The target is a eukaryotic thioredoxin: MWQRITITMGGSVVYIKSEEQFNEIIGAGKPVVIDFTATWCGPCQRIAPFFEELSTKYPSVTFVKVDVDEMDTISGNCGVRCMPTFLVYKDGKAQADGRLEGASPDALEELVKKFA

The starting binder is a nanobody: EVQLVESGGGLVQPGGSLRLSCAASGRTDSLSAMAWFRQAPGQEREFVAGIIWIGDLPLYADSVRGRFTNSRDNSKNTLYLQMNSLRAEDTAVYYCAAGEPISRKRIRNPNLYDYWGQGTLVTVSS

This is the structural model for those sequences.
């Protein structure tokens, strides 16, 4: 008998494609770290592999990417004014100490650790 | 606080060219985008062209694409609009705006800009 199932849980980055999907994820009970990004944003693209790496390192946290052009309403409602911006949600609520602006890998990992 | 000063408007014949300038001063480190809007008599302000800072991404209204070129000079905190092949329908007051709209859609929305210049009149007439 050979292994027929590889389970990948909690470590994958979820790309948001609708407001409905977003609302379901932020209300699902695990902490959520959101990467607000754009394809034309150099610093966003530079930190993206590290964000992916963190998603495998911290499986207790749901990692989410929101493209500001595709999901304008979400990014506007979250007050995104620069990129990249990272926000933490828990139980549908933005966390008061869960906002990071800019592409600092060390600061991003410290943010994730705080809520992991 | 940011101050914006436009220049370069004037009277030009159809097919002609003008270059508009918008010099930004003050606390410009908080800005994420700058844009040009225009308003003809009896019309709402409409987006012409803009730049999102972080990606140095120039954006254009369909009506001006290929004729107008948006650019900036980082050493002078100045946004330029090179307007070529001007037409009568380009006649308007052109306004420079600056603020924090940070997407292709939001940069086009005049209500999302915090700072505005006084405007410069462009008249295209024979």
């Amino acid at each position: 008998m050979w292994q027929r199932i590889t389970i990948t849980m909690g470590g994958s980055v979820v790309y948001i494609k609708s407001e409905e999907q977003f609302n379901e994820i932020i209300g699902a009970g695990k902490p959520v770290v959101i990467d607000f990004t754009a394809t034309w944003c150099g610093p966003c693209q530079r930190i993206a592999p590290f964000f992916e790496e963190l998603s495998t390192k911290y499986p207790s946290v749901t990692f989410v990417k929101v493209d500001v052009d595709e999901m304008d309403t979400i990014s506007g409602n979250c007050g995104v004014r620069c990129m990249p911006t990272f926000l933490v949600y828990k139980d549908g609520k933005a966390q008061a100490d869960g906002r990071l602006e800019g592409a600092s890998p060390d600061a991003l990992e410290e943010l994730v650790k705080k809520f992991a | 606080e940011v101050q914006l000063v436009e220049s370069g408007g004037g009277l030009v014949q159809p097919g002609g060219s003008l270059r508009l300038s918008c010099a930004a001063s003050g606390r410009t480190d908080s800005l994420s985008a700058m844009a040009w809007f225009r308003q003809a008599p009896g019309q709402e302000r409409e987006f012409v062209a803009g730049i999102i800072w972080i990606g140095d991404l120039p954006l254009y209204a369909d009506s001006v694409r290929g004729r107008f070129t948006n650019s900036r000079d980082n050493s002078k905190n100045t946004l330029y609009l090179q307007m070529n092949s001007l037409r009568a329908e380009d006649t308007a007051v052109y306004y420079c705006a600056a603020g924090e709209p940070i997407s292709r859609k939001r940069i086009r929305n005049p209500n999302l800009y915090d700072y505005w210049g006084q405007g410069t009149l462009v008249t295209v007439s024979s």

Both chains are numbered sequentially, without an antibody numbering scheme. All structures and binding outcomes here come from computation, and none has been measured.

The site is mostly loops, at target residues 39–41, 68–69 and 80–83, with helical Pro43 and Asp72 alongside. The nanobody's CDR2 gathers Ile52, Ile54 and Leu57 around target Trp40. Its CDR3, from Glu100 to Arg106, stretches from the target's Val80–Met83 segment to the acidic Asp69 and Asp72, while Ser32 of CDR1 reaches the backbone of target Arg81. Every change below is made in the nanobody.

The first mutant combines S32R and S103T, and it ranks worse than the start. Ser32 donates or accepts a hydrogen bond at the backbone of target Arg81, whereas arginine only grazes Arg81 and Cys82. Thr103 keeps serine's contact with target Val68 and its hydrogen bond to Asp72. Elsewhere, binder Arg106 gains a hydrogen bond to the Asp72 backbone, and Glu100 stops resting against Arg81. The losses cluster around Arg81, which casts suspicion on S32R, though neither change is tested alone.

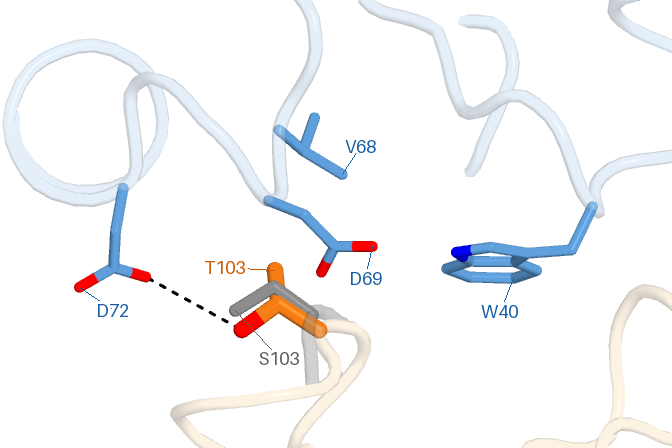
S103T beside target Trp40, Val68, Asp69 and Asp72, with the old side chain in gray, the new one in orange and target residues in blue. Dashes in these pictures mark polar contacts in a single prediction; a bond that most other predictions lack is treated as absent in the text.

G55M, in CDR2, is predicted to be very harmful. Gly55 only brushes target Trp40, yet with methionine there the nanobody has no reliable placement on the target. A residue with little contact can still matter: the loop may need glycine's unusual backbone freedom, or there may be no room for a side chain.

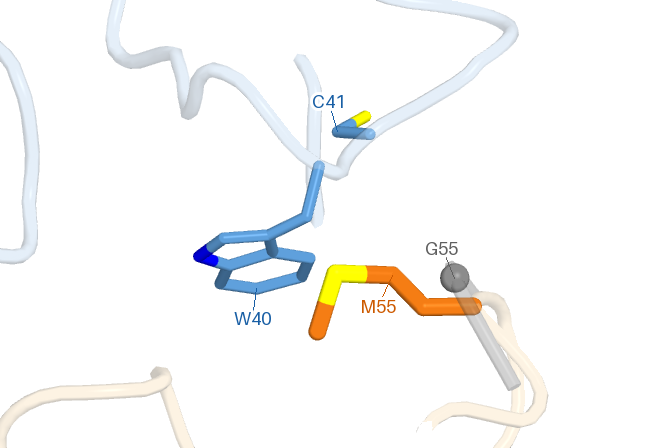
G55M laid onto the earlier pose, near target Trp40 and Cys41.

S103P with R106K comes out far behind in the prediction. In the running best, Ser103 hydrogen-bonds to target Asp72 and Arg106 lies against the same residue. Proline has no hydroxyl and constrains the backbone, while lysine keeps the charge but lacks arginine's flat guanidinium group. No dependable complex emerges, and either change could be responsible.

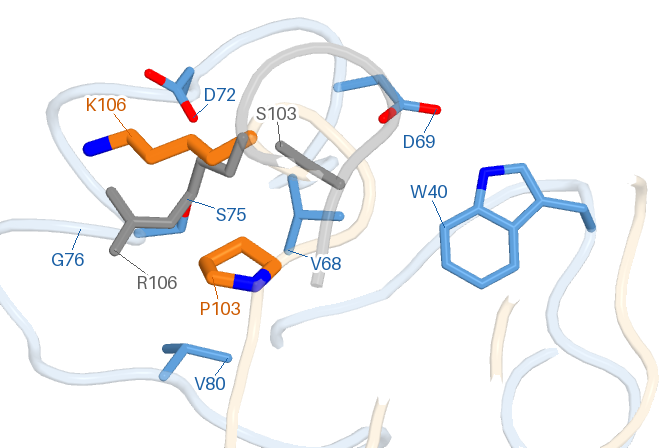
S103P and R106K laid onto the earlier pose, with target Val68, Asp69 and Asp72.

R104A ranks much worse. Arg104 lies against target Trp40 and Asp69, and holds Asp69 through both a salt bridge and a backbone hydrogen bond. Alanine could in principle keep a backbone bond, but it has neither the charge nor the reach, and the binding mode becomes uncertain. This single change suggests that the arginine side chain is an anchor.

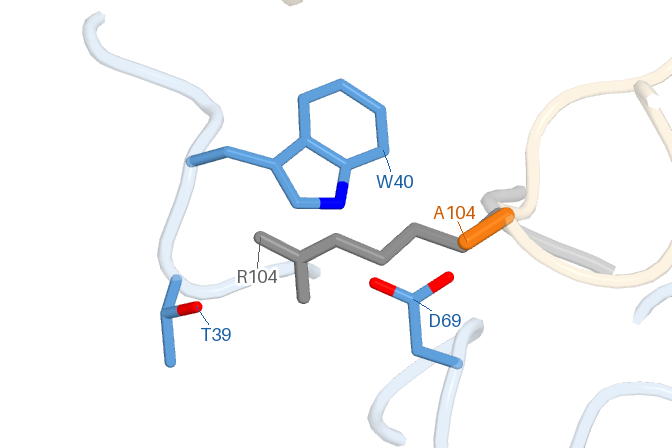
R104A beside target Thr39, Trp40 and Asp69.

Pairing L57I with K105T is predicted to be very harmful. Leu57 sits against target Trp40, and Lys105 against Asp72. Both replacements branch close to the backbone, and threonine also removes a positive charge from beside an acidic patch. The mutant finds no settled position, so the two effects cannot be separated.

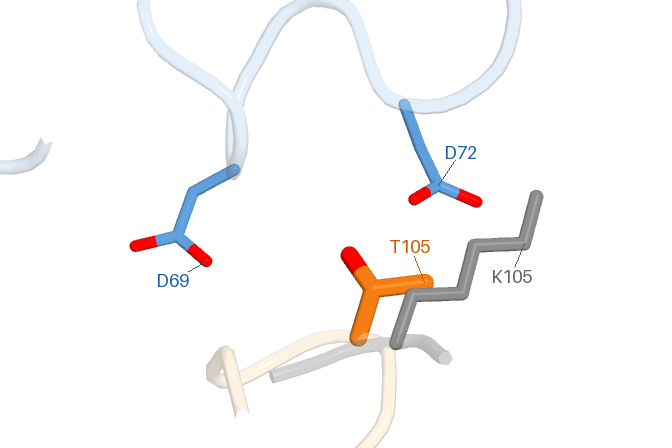
K105T near target Asp69 and Asp72.

E100Q comes out ahead in the prediction and becomes the running best. Glu100 forms a salt bridge with target Arg81; glutamine gives that up but still lies against the arginine. The contacts alone do not explain the gain. Exposed salt bridges often contribute little, and a neutral side chain may be cheaper to strip of water.

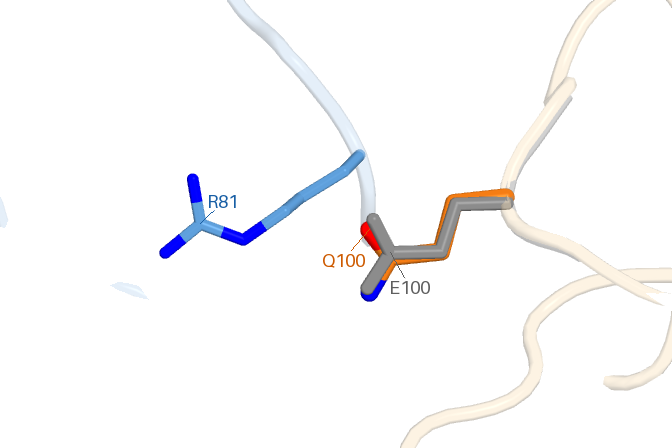
E100Q next to target Arg81.

Next, G55P and L57I together rank far worse. Both positions face target Trp40, the glycine only lightly, and the mutant cannot be placed with confidence. Proline replaces the most flexible backbone with the most restricted, which fits the idea that position 55 needs glycine, but L57I may contribute too.

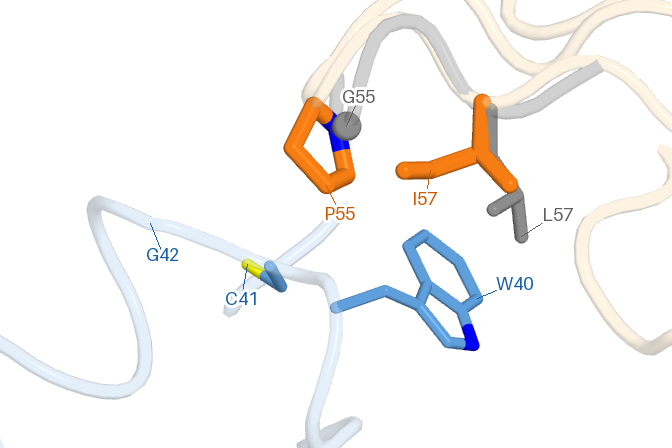
G55P and L57I laid onto the earlier pose, by target Trp40, Cys41 and Gly42.

G55M with S103H falls far behind in the prediction. Histidine puts a ring where the small Ser103 fits against target Val68 and bonds to Asp72, and no convincing complex results. Since G55M does as much by itself, we learn little about histidine.

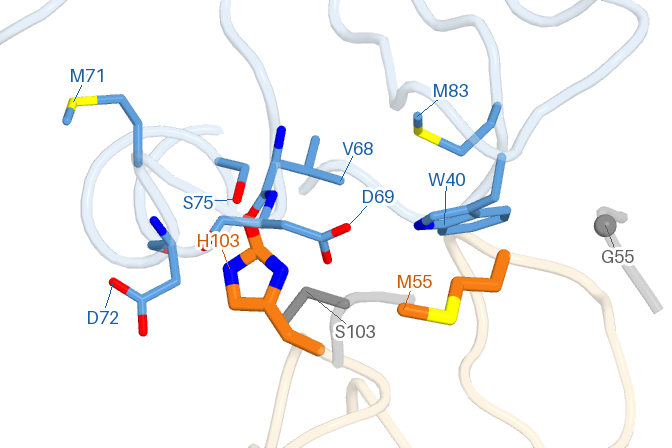
S103H and G55M, with target Trp40, Val68, Asp69 and Asp72.

The combination of S32I and R104V is predicted to be very harmful. Isoleucine lacks the hydroxyl that Ser32 can offer the backbone of target Arg81, and valine cannot form Arg104's salt bridge with target Asp69. The nanobody's placement is again unresolved. Judging from R104A, losing the arginine may be enough.

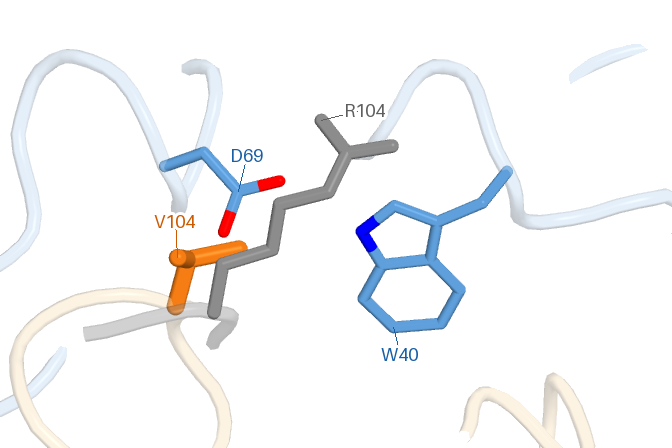
R104V beside target Trp40 and Asp69.

I102F plus R104H ranks much worse. Ile102 nestles against target Val80, Arg81, Cys82 and Met83, where a phenyl ring may be too bulky. Histidine is shorter than arginine and mostly neutral, so it is a poor substitute opposite target Asp69. With no trustworthy structure for the mutant, both explanations stay open.

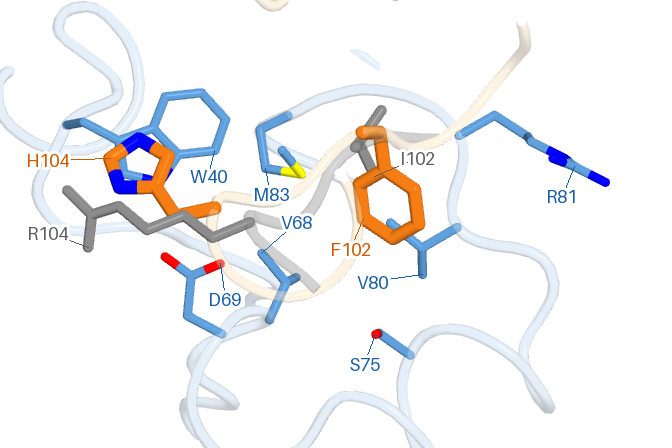
I102F and R104H among target Asp69, Val80, Arg81 and Met83.

When I102F is paired with R106I, the mutant comes out far behind in the prediction. Arg104 is intact this time, yet there is still no well-defined complex. That adds to the suspicion that phenylalanine crowds the target's Val80–Met83 segment, although replacing Arg106 with a hydrophobic residue beside target Asp72 could also be costly.

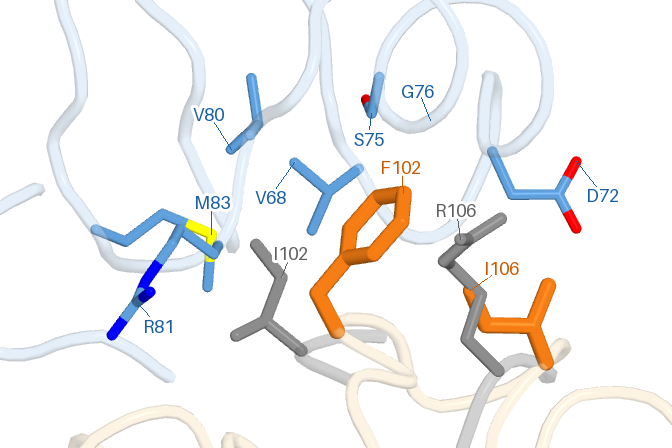
I102F and R106I among target Asp72, Val80, Arg81 and Met83.

P58K with I102V is predicted to be helpful, and both changes join Gln100 in the running best. Neither proline nor lysine at 58 makes steady contact with the target, so any effect there is probably indirect, perhaps through the shape of CDR2. Val102, one carbon smaller than isoleucine, keeps target Val80, Arg81 and Met83 but lets go of Cys82. A compact side chain appears sufficient here, though the contacts do not show which change brings the gain.

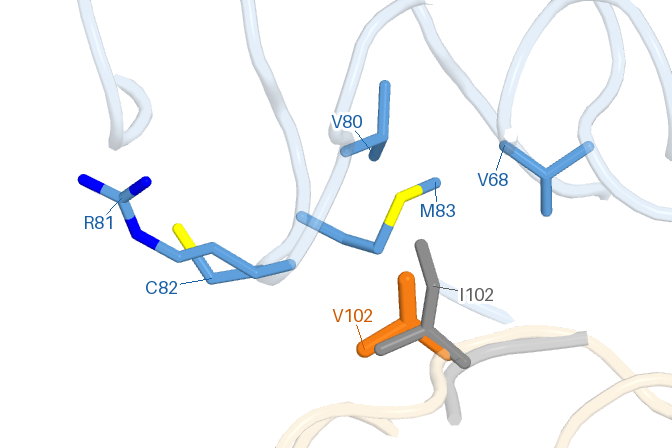
I102V against target Val68, Val80, Arg81, Cys82 and Met83.

I52T and L57M together rank far worse. Both new side chains still touch target Trp40, as the old ones do, and binder Asp56 now joins them, so no lost contact accounts for the drop. Possibly a polar threonine and a flexible methionine cover the indole ring less well than isoleucine and leucine. Touching a residue is not the same as complementing it.

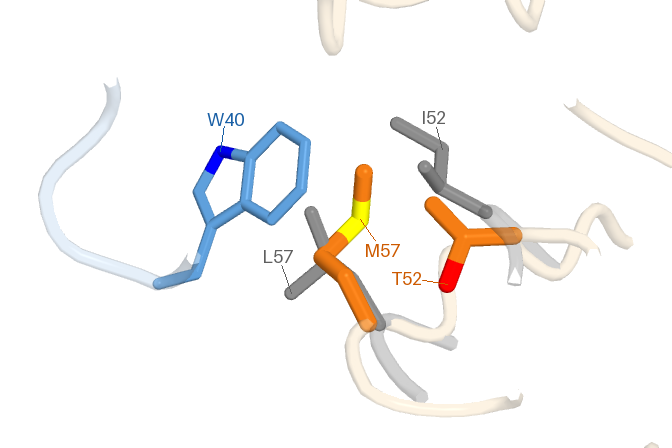
L57M and I52T around target Trp40.

S32D with R106N is predicted to be very harmful. In the running best, Ser32 still bonds to the backbone of target Arg81, and Arg106 now has a salt bridge with target Asp72. Asparagine cannot form that bridge, and aspartate, unlike serine, has no side-chain hydrogen to donate. The mutant has no credible docking arrangement, and the blame may be shared.

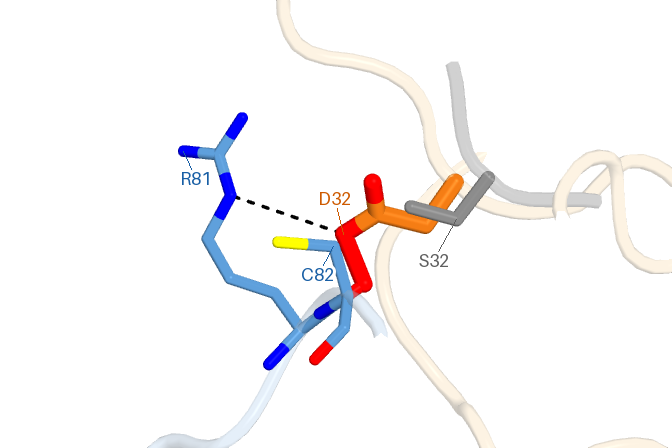
S32D near target Arg81 and Cys82.

G55K combined with R104S lands far behind in the prediction. A long side chain replaces the glycine beside target Trp40, the salt bridge to target Asp69 becomes impossible, and the nanobody cannot be positioned reliably. Both positions have already proved sensitive to single changes.

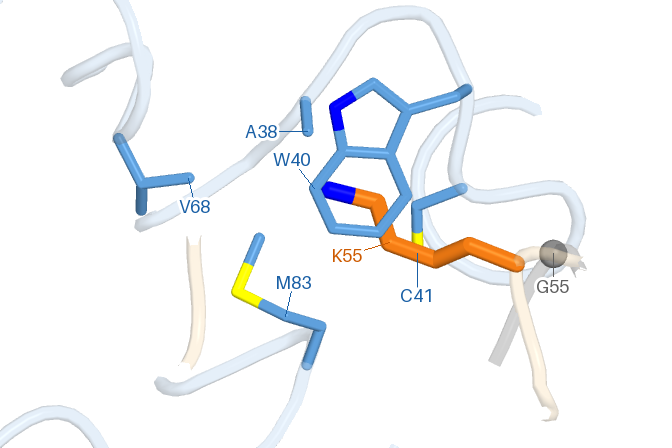
G55K laid onto the earlier pose, near target Trp40, Cys41 and Met83.

G55F with R104A also ranks much worse, again without a dependable complex. A phenyl ring might seem a natural partner for target Trp40, but it does not make up for the loss of Arg104's hold on target Asp69. Because R104A is so damaging alone, phenylalanine's own effect is unknown.

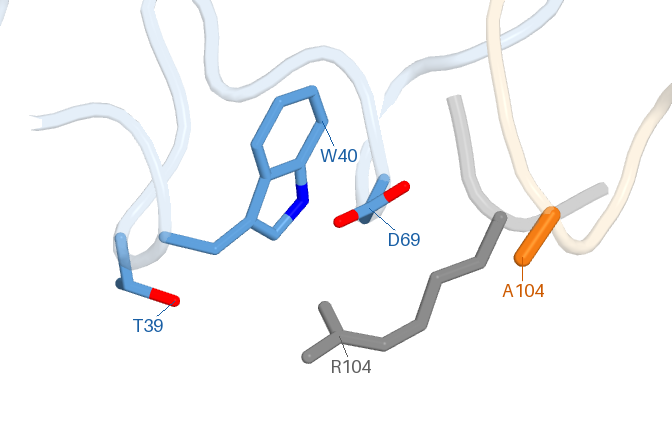
R104A with target Thr39, Trp40 and Asp69.

I54V with Q100F comes out ahead in the prediction, and the running best takes both changes. Ile54 by now touches target Trp40, Cys41 and Pro43; the smaller valine keeps these and adds Met83. Phe100 lies against target Arg81 as glutamine does, and its ring could offer a cation–π interaction. Binder Val102 also regains target Cys82. This suggests a snugger fit overall, but neither change can claim the credit alone.

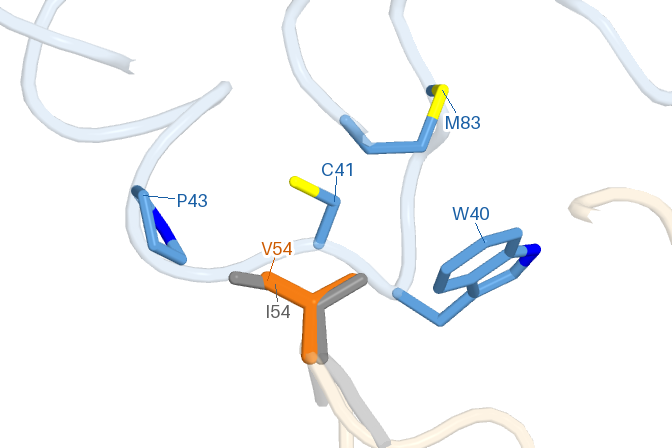
I54V among target Trp40, Cys41, Pro43 and Met83.

V54G is predicted to be harmful. Valine's contacts with target Trp40, Cys41, Pro43 and Met83 shrink to a faint touch on Pro43, and binder Lys105 loses target Asp72. Trimming evidently has a limit: this hydrophobic patch seems to need a side chain to fill it.

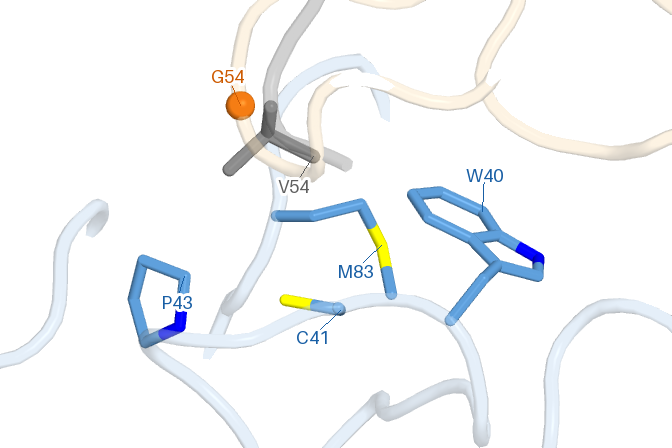
V54G among target Trp40, Cys41, Pro43 and Met83.

The best design overall carries I54V, P58K, E100F (by way of glutamine) and I102V. It ranks far better than the start, and its interface is predicted with confidence.

Its sequence is: EVQLVESGGGLVQPGGSLRLSCAASGRTDSLSAMAWFRQAPGQEREFVAGIIWVGDLKLYADSVRGRFTNSRDNSKNTLYLQMNSLRAEDTAVYYCAAGFPVSRKRIRNPNLYDYWGQGTLVTVSS

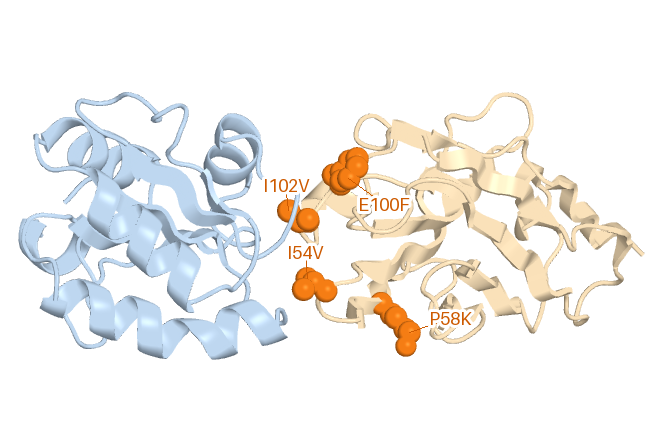
The final complex, with the target in pale blue, the binder in pale orange and side chains that differ from the start as orange spheres.

For this target, the predictions favor compact hydrophobic side chains on the nonpolar patches and positive charge opposite the acidic one. In CDR2, that means Ile52 and Leu57 against target Trp40, Val54 between Trp40, Pro43 and Met83, and glycine at 55. In CDR3, it means Val102 along the target's Val80–Met83 segment and an uncharged residue at 100, with phenylalanine in the best design, against Arg81. Arg104 is the best-supported anchor, paired with target Asp69. Ser103, Lys105 and Arg106 surround target Asp72, and Ser32 bonds to the Arg81 backbone; these appear worth keeping, though each is changed only in combination.

The predictions argue most clearly against removing Arg104, replacing Gly55 with a larger residue or stripping position 54 to glycine. More tentatively, they disfavor an aromatic ring at 102 and changes to the isoleucine and leucine that cover Trp40.